Scientist: The target is wheat-group (Triticinae) heat shock protein STI, with this sequence: MEIKQLEDDNFVKERVSDLKRQADEAFKKQGYLNASVLYTQALKMDNFDAKLLSNRSLCWLRMGDGQRAFDDAAKCKRLRPKWAKAHYRQGAALMFMKEYMLRIPHSRVV

The starting nanobody, numbered sequentially like the target, is: DVQLVESGGGLVQPGGSLRLSCAASESIVSIDIMAWYRQGPGEQRELVAVILDDDSRLYADSVKGRFTISRDNAKNMVYLLMSNLRPEDTAVYYCNRNLREPWGQGTQVTVSS

The two are predicted to dock like this:
């Protein structure tokens, strides 16, 4: 393996780790938009990280985007089918979308 | 390295409109995440608008319905159309690509009666 390939791999790994750290900090501060964008950039560089998908799914849910929350949870579950949190995320997204539809008034006011 | 130059800021009255521009020194591709941030006096820099890698657009709650982010990849440009501006929108606005440093100089928007 060439030294340049090792250096490129280390750069990507360090960048992803930094993005994850920043996203987790934003999440702890309830900055869900900022966290979701940071998780998105990290997932572009590491497409198969189920923990990132699980965390981004929660961000979408907190922002009221049930469909994106479901899509991320579904991918998370496909990557880790035995992980209880992946199933929980998908269920939470489904419940959010179902409650949202039931609570939206359909009648025109005035 | 992509350099970003923001422009289009200025002094505007409440309720007014501005369009900010961001010129990139290199090609912007469809999977790039393009964002606008702002930093008010004594405040931390905050994300206000983003185009994600799937071309979806998201906005901070404080600007939803008033701001529109767009991009023209052929011209290497990103825009922020700001309408119904409020004094609390006063800030230096920064464009960003893929959440990378360094930040540009930004463009000042001042909303004052």
């Amino acid at each position: 393996m060439e030294i340049k390939q090792l250096e490129d791999d280390n750069f990507v790994k360090e960048r992803v780790s930094d993005l994850k750290r920043q996203a987790d900090e934003a999440f702890k501060k309830q900055g869900y938009l900022n966290a979701s964008v940071l998780y998105t950039q990290a997932l572009k560089m590491d497409n198969f990280d189920a923990k990132l998908l699980s965390n981004r799914s929660l961000c979408w849910l907190r922002m009221g985007d049930g469909q994106r929350a479901f899509d991320d949870a579904a991918k998370c579950k496909r990557l880790r089918p035995k992980w209880a949190k992946a199933h929980y995320r998908q269920g939470a997204a489904l419940m959010f979308m179902k409650e949202y539809m039931l609570r939206i008034p359909h009648s025109r006011v005035v | 390295d992509v350099q970003l130059v923001e422009s289009g800021g200025g002094l505007v009255q409440p309720g007014g409109s501005l369009r900010l521009s961001c010129a990139a020194s290199e090609s912007i591709v469809s999977i790039d995440i393009m964002a606008w941030y702002r930093q008010g006096p004594g405040e931390q820099r905050e994300l206000v608008a983003v185009i994600l890698d799937d071309d979806s657009r998201l906005y901070a709650d404080s600007v939803k319905g008033r701001f529109t982010i767009s991009r023209d990849n052929a011209k290497n440009m990103v825009y922020l159309l700001m309408s119904n501006l409020r004094p609390e929108d006063t800030a230096v606005y920064y464009c960003n690509r893929n959440l990378r440093e360094p930040w540009g100089q930004g463009t000042q928007v001042t909303v004052s009666s």

Colleague: All the structures here are models, so every effect on binding is a prediction rather than a measurement.

Scientist: What happens with I33A in the form of a double swap, I33→A + L58→Y?

Colleague: The pair is predicted to be very harmful, and no reliable binding pose emerges. In the starting design, I33 in CDR1 rests against target T40, Q41 and K44, while L58 in CDR2 lies against target L33 and W60. Alanine may leave a gap and tyrosine may crowd its neighbors, but the effects can't be separated.

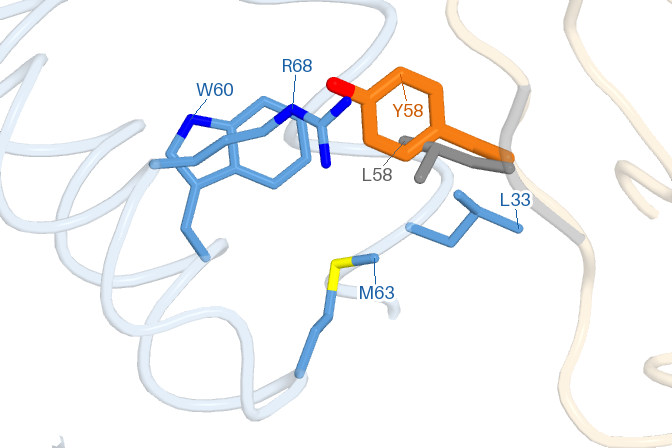
L58→Y is laid onto the earlier pose near target L33, W60, M63 and R68, with the old side chain gray, the new one orange and target residues blue. Throughout, dashed lines are the polar contacts of just the one model drawn; the description keeps to bonds found in a majority of the models.

Scientist: What about S56→Q, in CDR2?

Colleague: It scores below the starting design, which remains the current lead. Serine hydrogen-bonds to target R68. Glutamine keeps that bond, leans against R68 and reaches target D65 with another hydrogen bond. Those added contacts don't explain the decline.

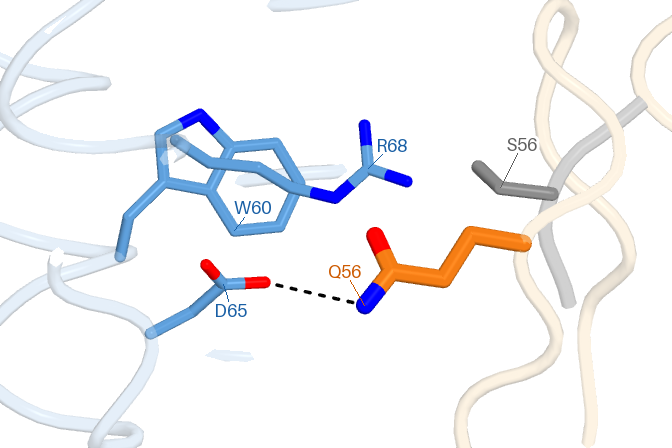
S56→Q is shown with target W60, D65 and R68.

Scientist: And R100→N, in CDR3?

Colleague: That is predicted to be helpful, and it joins the current lead. The binder's arginine only grazes target R15, whereas asparagine hydrogen-bonds to it. The likely benefit is that a neutral partner replaces a positive charge sitting near another positive charge.

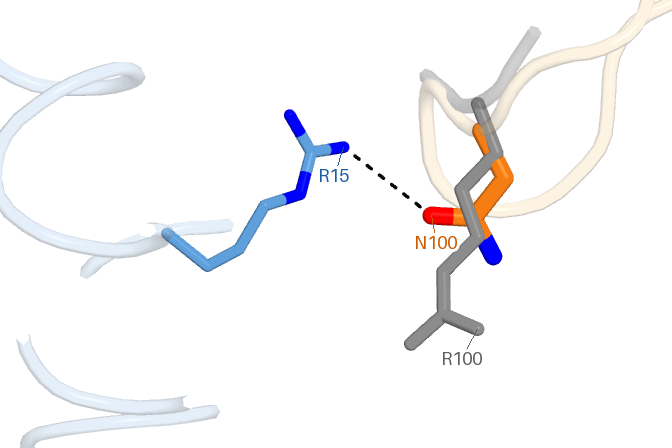
R100→N is shown beside target R15.

Scientist: With N100 in place, how does V50→I fare?

Colleague: It scores far below the current lead. V50 in CDR2 sits against target V37, and with isoleucine the complex has no dependable pose. The swap adds just one carbon, which suggests that this hydrophobic contact has little room to spare.

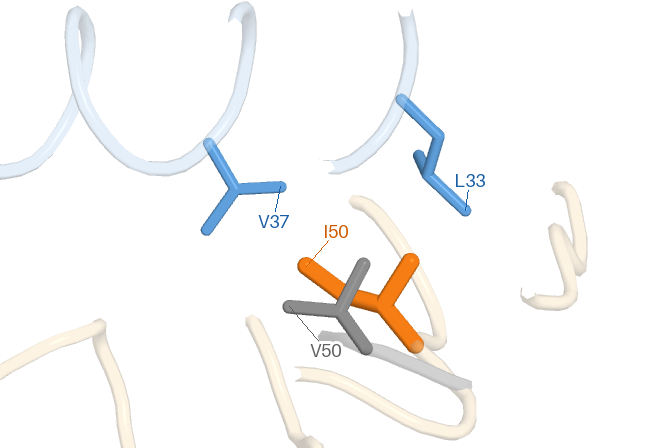
V50→I is shown near target L33 and V37.

Scientist: What does L99→P do in CDR3?

Colleague: It is predicted to be strongly harmful. Leucine covers target V37, L38 and Q41, and its backbone hydrogen-bonds to target R15. Proline retains only the L38 contact. Binder N98 also loses hydrogen bonds to target Q41 and K44, and binder D53 leaves K44.

New links do form, from binder R97 to target Q41, N100 to target Q22 and E101 to target R15. Proline's constrained backbone probably reshapes the loop, and these seem poor substitutes for the original contacts.

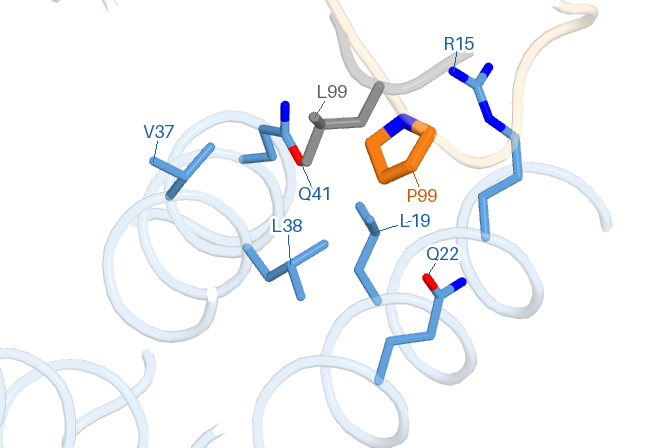
L99→P is shown among target R15, L19, Q22, V37, L38 and Q41.

Scientist: How about L52→R + N100→D?

Colleague: Together they score far below the current lead, without a trustworthy pose. L52 in CDR2 lightly brushes target V37, T40 and W60, a largely nonpolar setting that may not suit arginine. Aspartate could in principle pair with target R15, as N100 does through its hydrogen bond, but this round can't judge it separately.

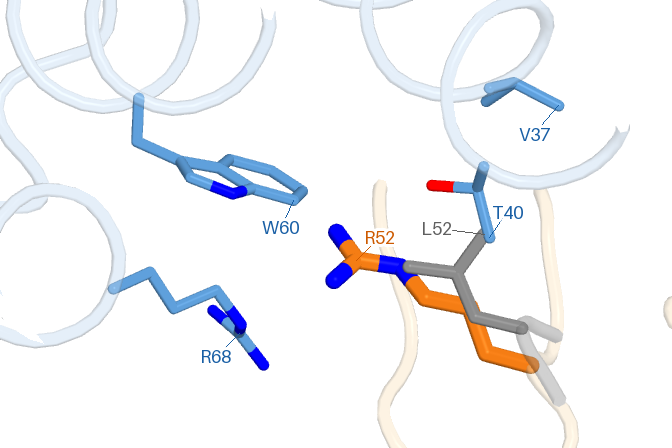
L52→R is laid onto the earlier pose near target V37, T40, W60 and R68.

Scientist: What comes of D53→S + Y59→W, both in CDR2?

Colleague: This combination is predicted to be very harmful. D53 lies against target K44, and Y59 just skims target L33. Serine removes a negative charge near the lysine, and tryptophan adds bulk at the edge. The variant's placement is too uncertain to say which matters.

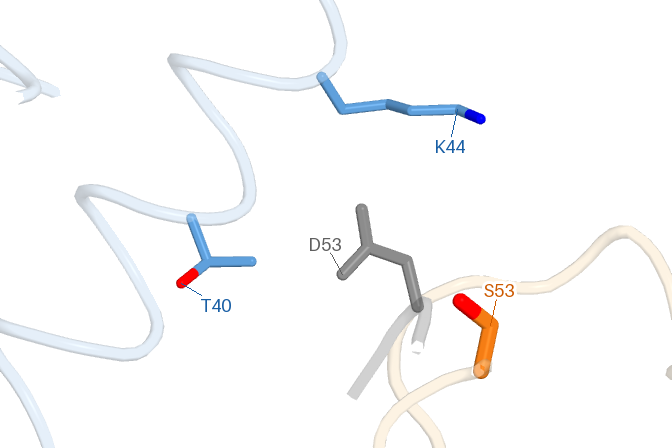
D53→S is shown near target T40 and K44.

Scientist: And the single swap I33→L?

Colleague: It scores below the current lead. Isoleucine touches target T40, Q41 and K44, while leucine gives those up for target V37. The two side chains are equal in size, so the position of the branch probably decides how well they fit this stretch of helix.

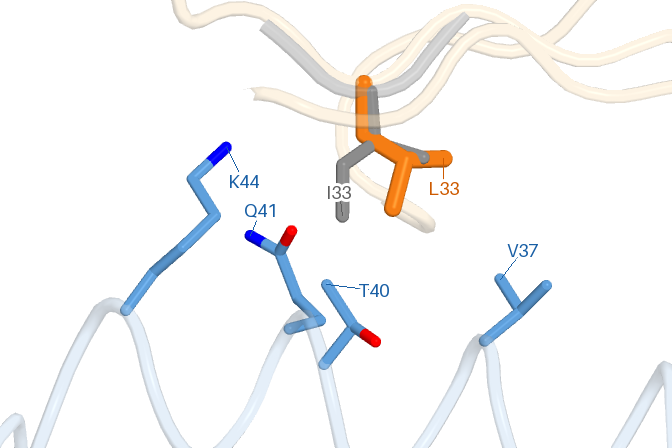
I33→L on the binder is shown with target V37, T40, Q41 and K44.

Scientist: What is the result of I31→M + S56→Y?

Colleague: The pair scores above the current lead, and both swaps are carried forward alongside N100. Position 31 in CDR1 keeps its backbone hydrogen bond to target K44. At 56, serine's hydrogen bond to target R68 gives way to a tyrosine that lies along R68 and hydrogen-bonds to target D65.

An aromatic ring makes a good surface for arginine, and its hydroxyl suits aspartate. That makes tyrosine a plausible source of the gain, though methionine may contribute.

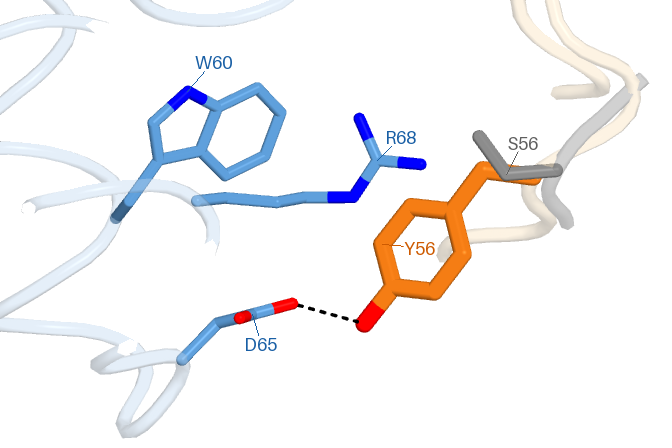
S56→Y is shown with target W60, D65 and R68.

Scientist: From that design, what about D53→V + L58→Y?

Colleague: They are predicted to be highly harmful. Valine still touches target K44 and adds Q41, and tyrosine meets target L33 and W60 as leucine does. But the pose shifts. Binder I33 loses target K44, binder D54 loses its salt bridge to target R68, and binder L99 loses its backbone bond to target R15. Preserving local contacts can apparently come at the expense of distant ones.

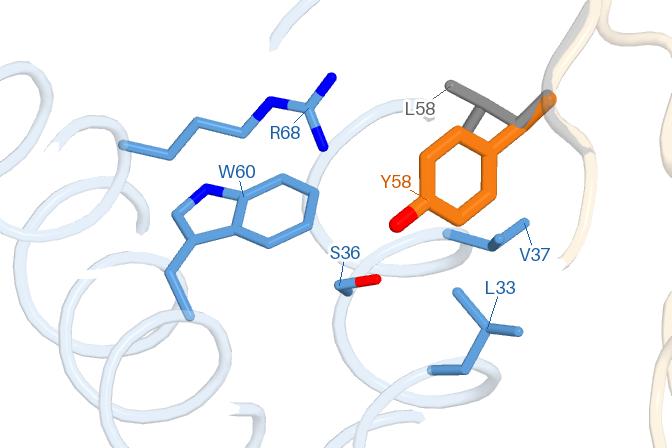
L58→Y is shown near target L33, S36, V37, W60 and R68, with the old binder laid onto the new pose.

Scientist: How does Y56→Q + Y59→V compare?

Colleague: It scores far below the current lead. Glutamine rests against target R68 and hydrogen-bonds to it, but tyrosine's bond to target D65 is gone. Valine at 59 skims target L33, much like the tyrosine before it. The visible change is at 56, although losing the ring at 59 could also affect the nanobody itself.

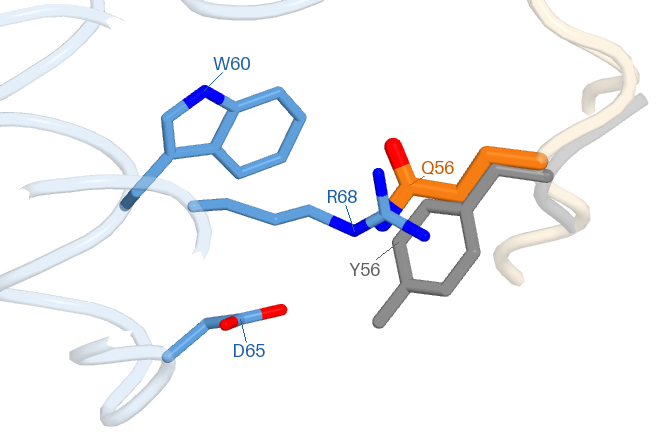
Y56→Q is shown beside target W60, D65 and R68.

Scientist: And Y56→L + L58→I?

Colleague: The prediction is that they are very harmful, with no convincing pose. Leucine at 56 has no hydroxyl to offer target D65 and no ring to lay against R68. Isoleucine at 58 moves the branch of a side chain that fits against target L33 and W60. Either change could be responsible.

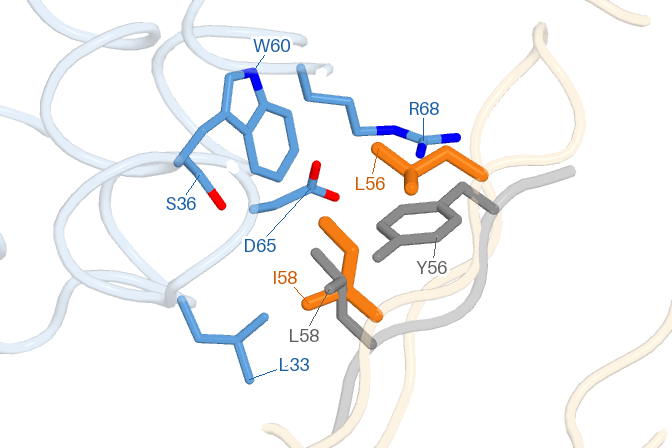
L58→I and Y56→L are shown with target L33, S36, W60, D65 and R68.

Scientist: What does M31→R change?

Colleague: It is predicted to be harmless, scoring about level with the current lead, which keeps methionine. Both residues hydrogen-bond to target K44 through the backbone. That probably explains why such different side chains are tolerated.

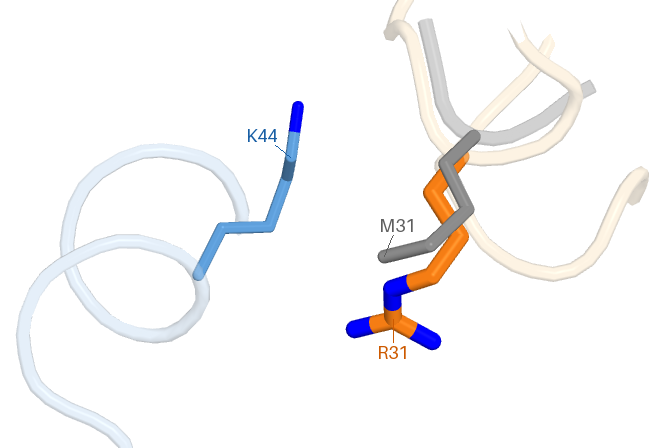
M31→R is shown next to target K44.

Scientist: How do Y56→K + L99→F do?

Colleague: They score well below the current lead, by a large margin. Lysine replaces the hydrogen bond to target D65 with a salt bridge, but brings its positive charge close to target R68. Phenylalanine keeps target V37 and Q41 and adds T40 and K44, while losing L38 and the backbone bond to R15.

Binder M31 also loses its bond to target K44, and binder I33 leaves target T40 and Q41. The larger ring may be displacing CDR1, though charge repulsion could share the blame.

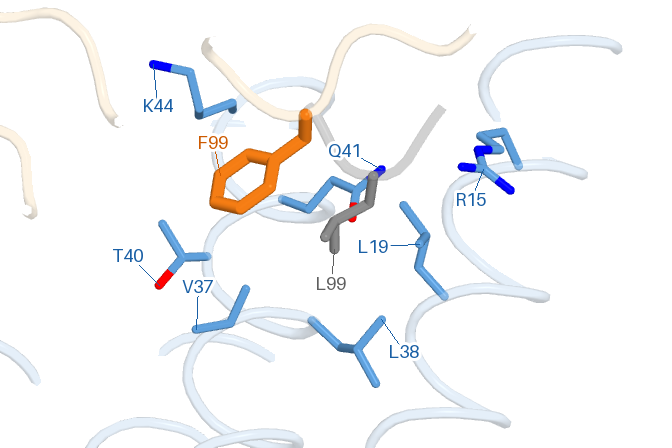
L99→F is shown among target R15, L19, V37, L38, T40, Q41 and K44.

Scientist: What about Y56→S + L99→N?

Colleague: That pairing is predicted to be strongly harmful. Serine hydrogen-bonds to target R68 but lacks tyrosine's reach to D65. Asparagine preserves the backbone bond to target R15, yet loses leucine's contacts with V37, L38 and Q41. A polar group probably suits that greasy patch poorly, although the round also undoes the tyrosine swap.

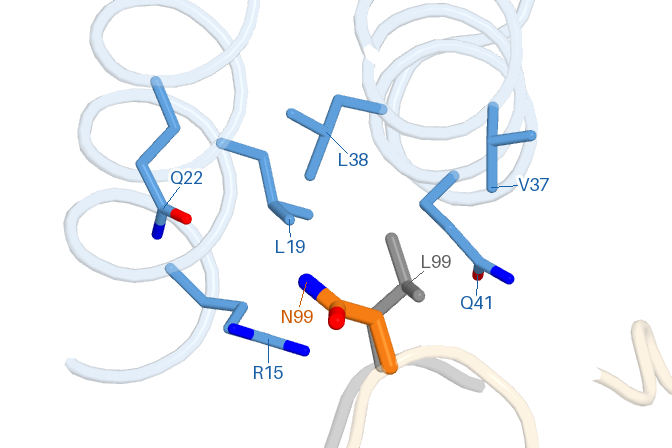
L99→N is shown with target R15, L19, Q22, V37, L38 and Q41.

Scientist: And L52→M + D54→G, in CDR2?

Colleague: These are predicted to be harmless, with no real gain, so the current lead is unchanged. Methionine keeps leucine's contact with target W60 and adds T40. Glycine gives up the salt bridge to target R68, but binder D53 takes it over, and binder Y56 now touches W60. Binder I33 and D53 both leave target K44. The gains and losses seem to cancel, with a neighboring acid filling in.

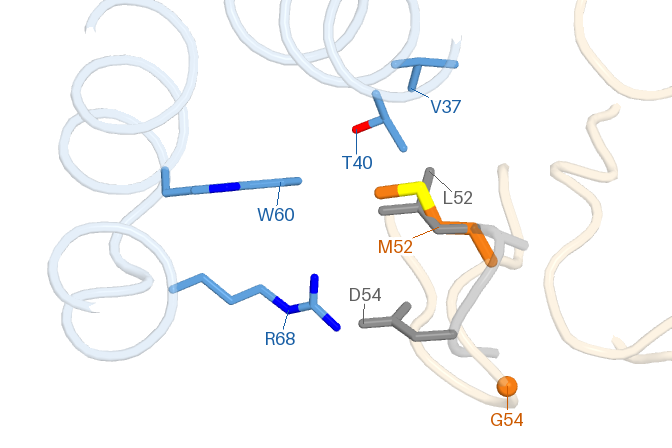
L52→M and D54→G are shown near target V37, T40, W60 and R68.

Scientist: What does Y56→R do by itself?

Colleague: It scores far below the current lead. Arginine makes a salt bridge with target D65, where tyrosine has a hydrogen bond, and still lies against target R68. That puts two positive groups close together. Repulsion and the loss of the aromatic ring probably outweigh the salt bridge.

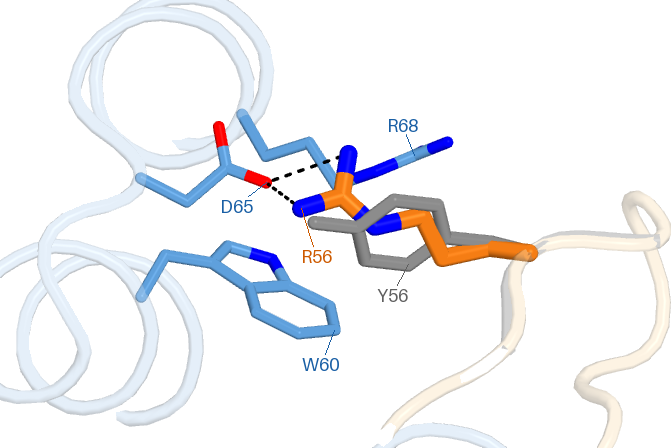
Y56→R is shown with target W60, D65 and R68.

Scientist: What happens with Y56→S + L99→F?

Colleague: The two are predicted to be very harmful, and the model can't place the binder reliably. Serine removes the ring that spans target D65 and R68, while phenylalanine adds bulk where leucine fits against target V37, L38 and Q41. Each swap has appeared in another poorly scoring pair, but neither is isolated against this lead.

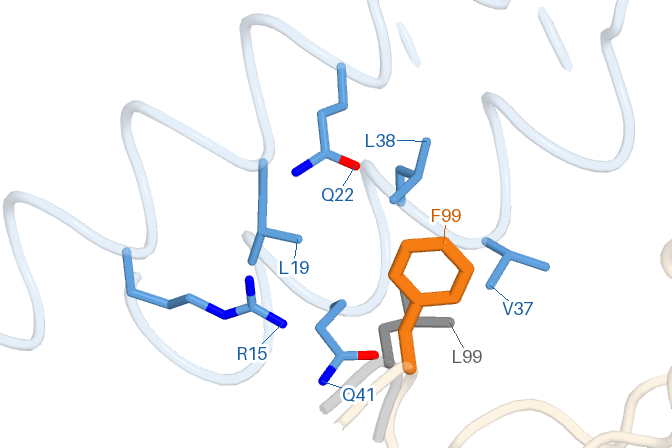
L99→F is shown near target R15, L19, Q22, V37, L38 and Q41.

Scientist: And Y56→R + L58→F?

Colleague: This variant scores far below the current lead and has no credible pose. Replacing the tyrosine beside target D65 and R68 with arginine is already very harmful in the predictions. Phenylalanine might be too large for leucine's place against target L33 and W60, but its own effect can't be read here.

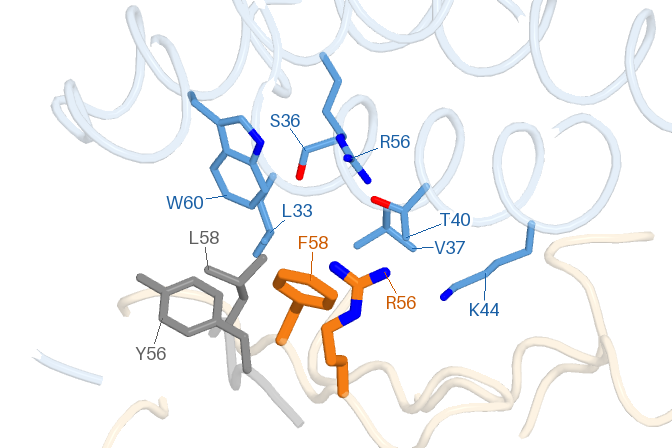
L58→F and Y56→R on the binder are shown with target L33, S36, V37, T40, K44, R56 and W60.

Scientist: Which design comes out best overall?

Colleague: The one carrying I31→M + S56→Y + R100→N. It scores above the start and has a confidently predicted interface. Its sequence is: DVQLVESGGGLVQPGGSLRLSCAASESIVSMDIMAWYRQGPGEQRELVAVILDDDYRLYADSVKGRFTISRDNAKNMVYLLMSNLRPEDTAVYYCNRNLNEPWGQGTQVTVSS

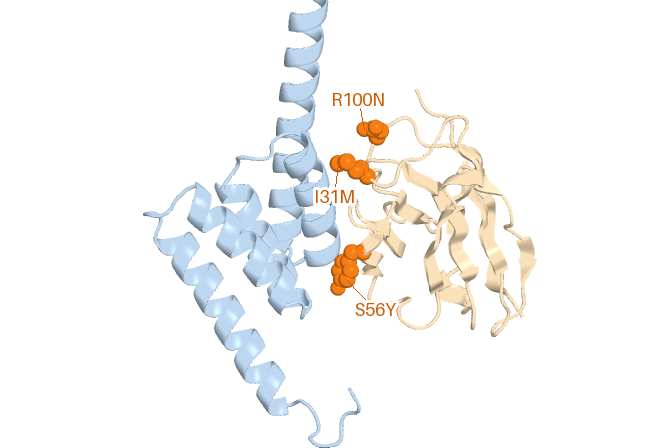
The whole final complex is shown with the target pale blue, the binder pale orange and the side chains that differ from the start as orange spheres.

Scientist: So what does this target want from a binder?

Colleague: The predictions favor closely fitted aliphatic side chains over the target's helical surface at L33, V37, L38, T40, Q41 and W60. On the binder, that means I33, V50, L58 and L99, supported by framework L47 and by leucine, or possibly methionine, at 52. Even small shape changes at 33 and 50 score lower, as does proline at 99. Other replacements at 58 and 99 do poorly too, though they appear only in pairs.

Around that core, the models favor polar partners for the target's charges. Target R15 takes backbone hydrogen bonds from binder 98 and 99, plus a bond from neutral N100. Target K44 is met by binder N98, D53 and the backbone at 31, where the side chain can vary. Target D65 and R68 are best served by tyrosine at binder 56, with an acid nearby at 54 or 53.

The predictions argue against putting positive charge beside target R15 or R68, crowding the hydrophobic core, or assuming that an extra hydrogen bond or salt bridge makes a better design.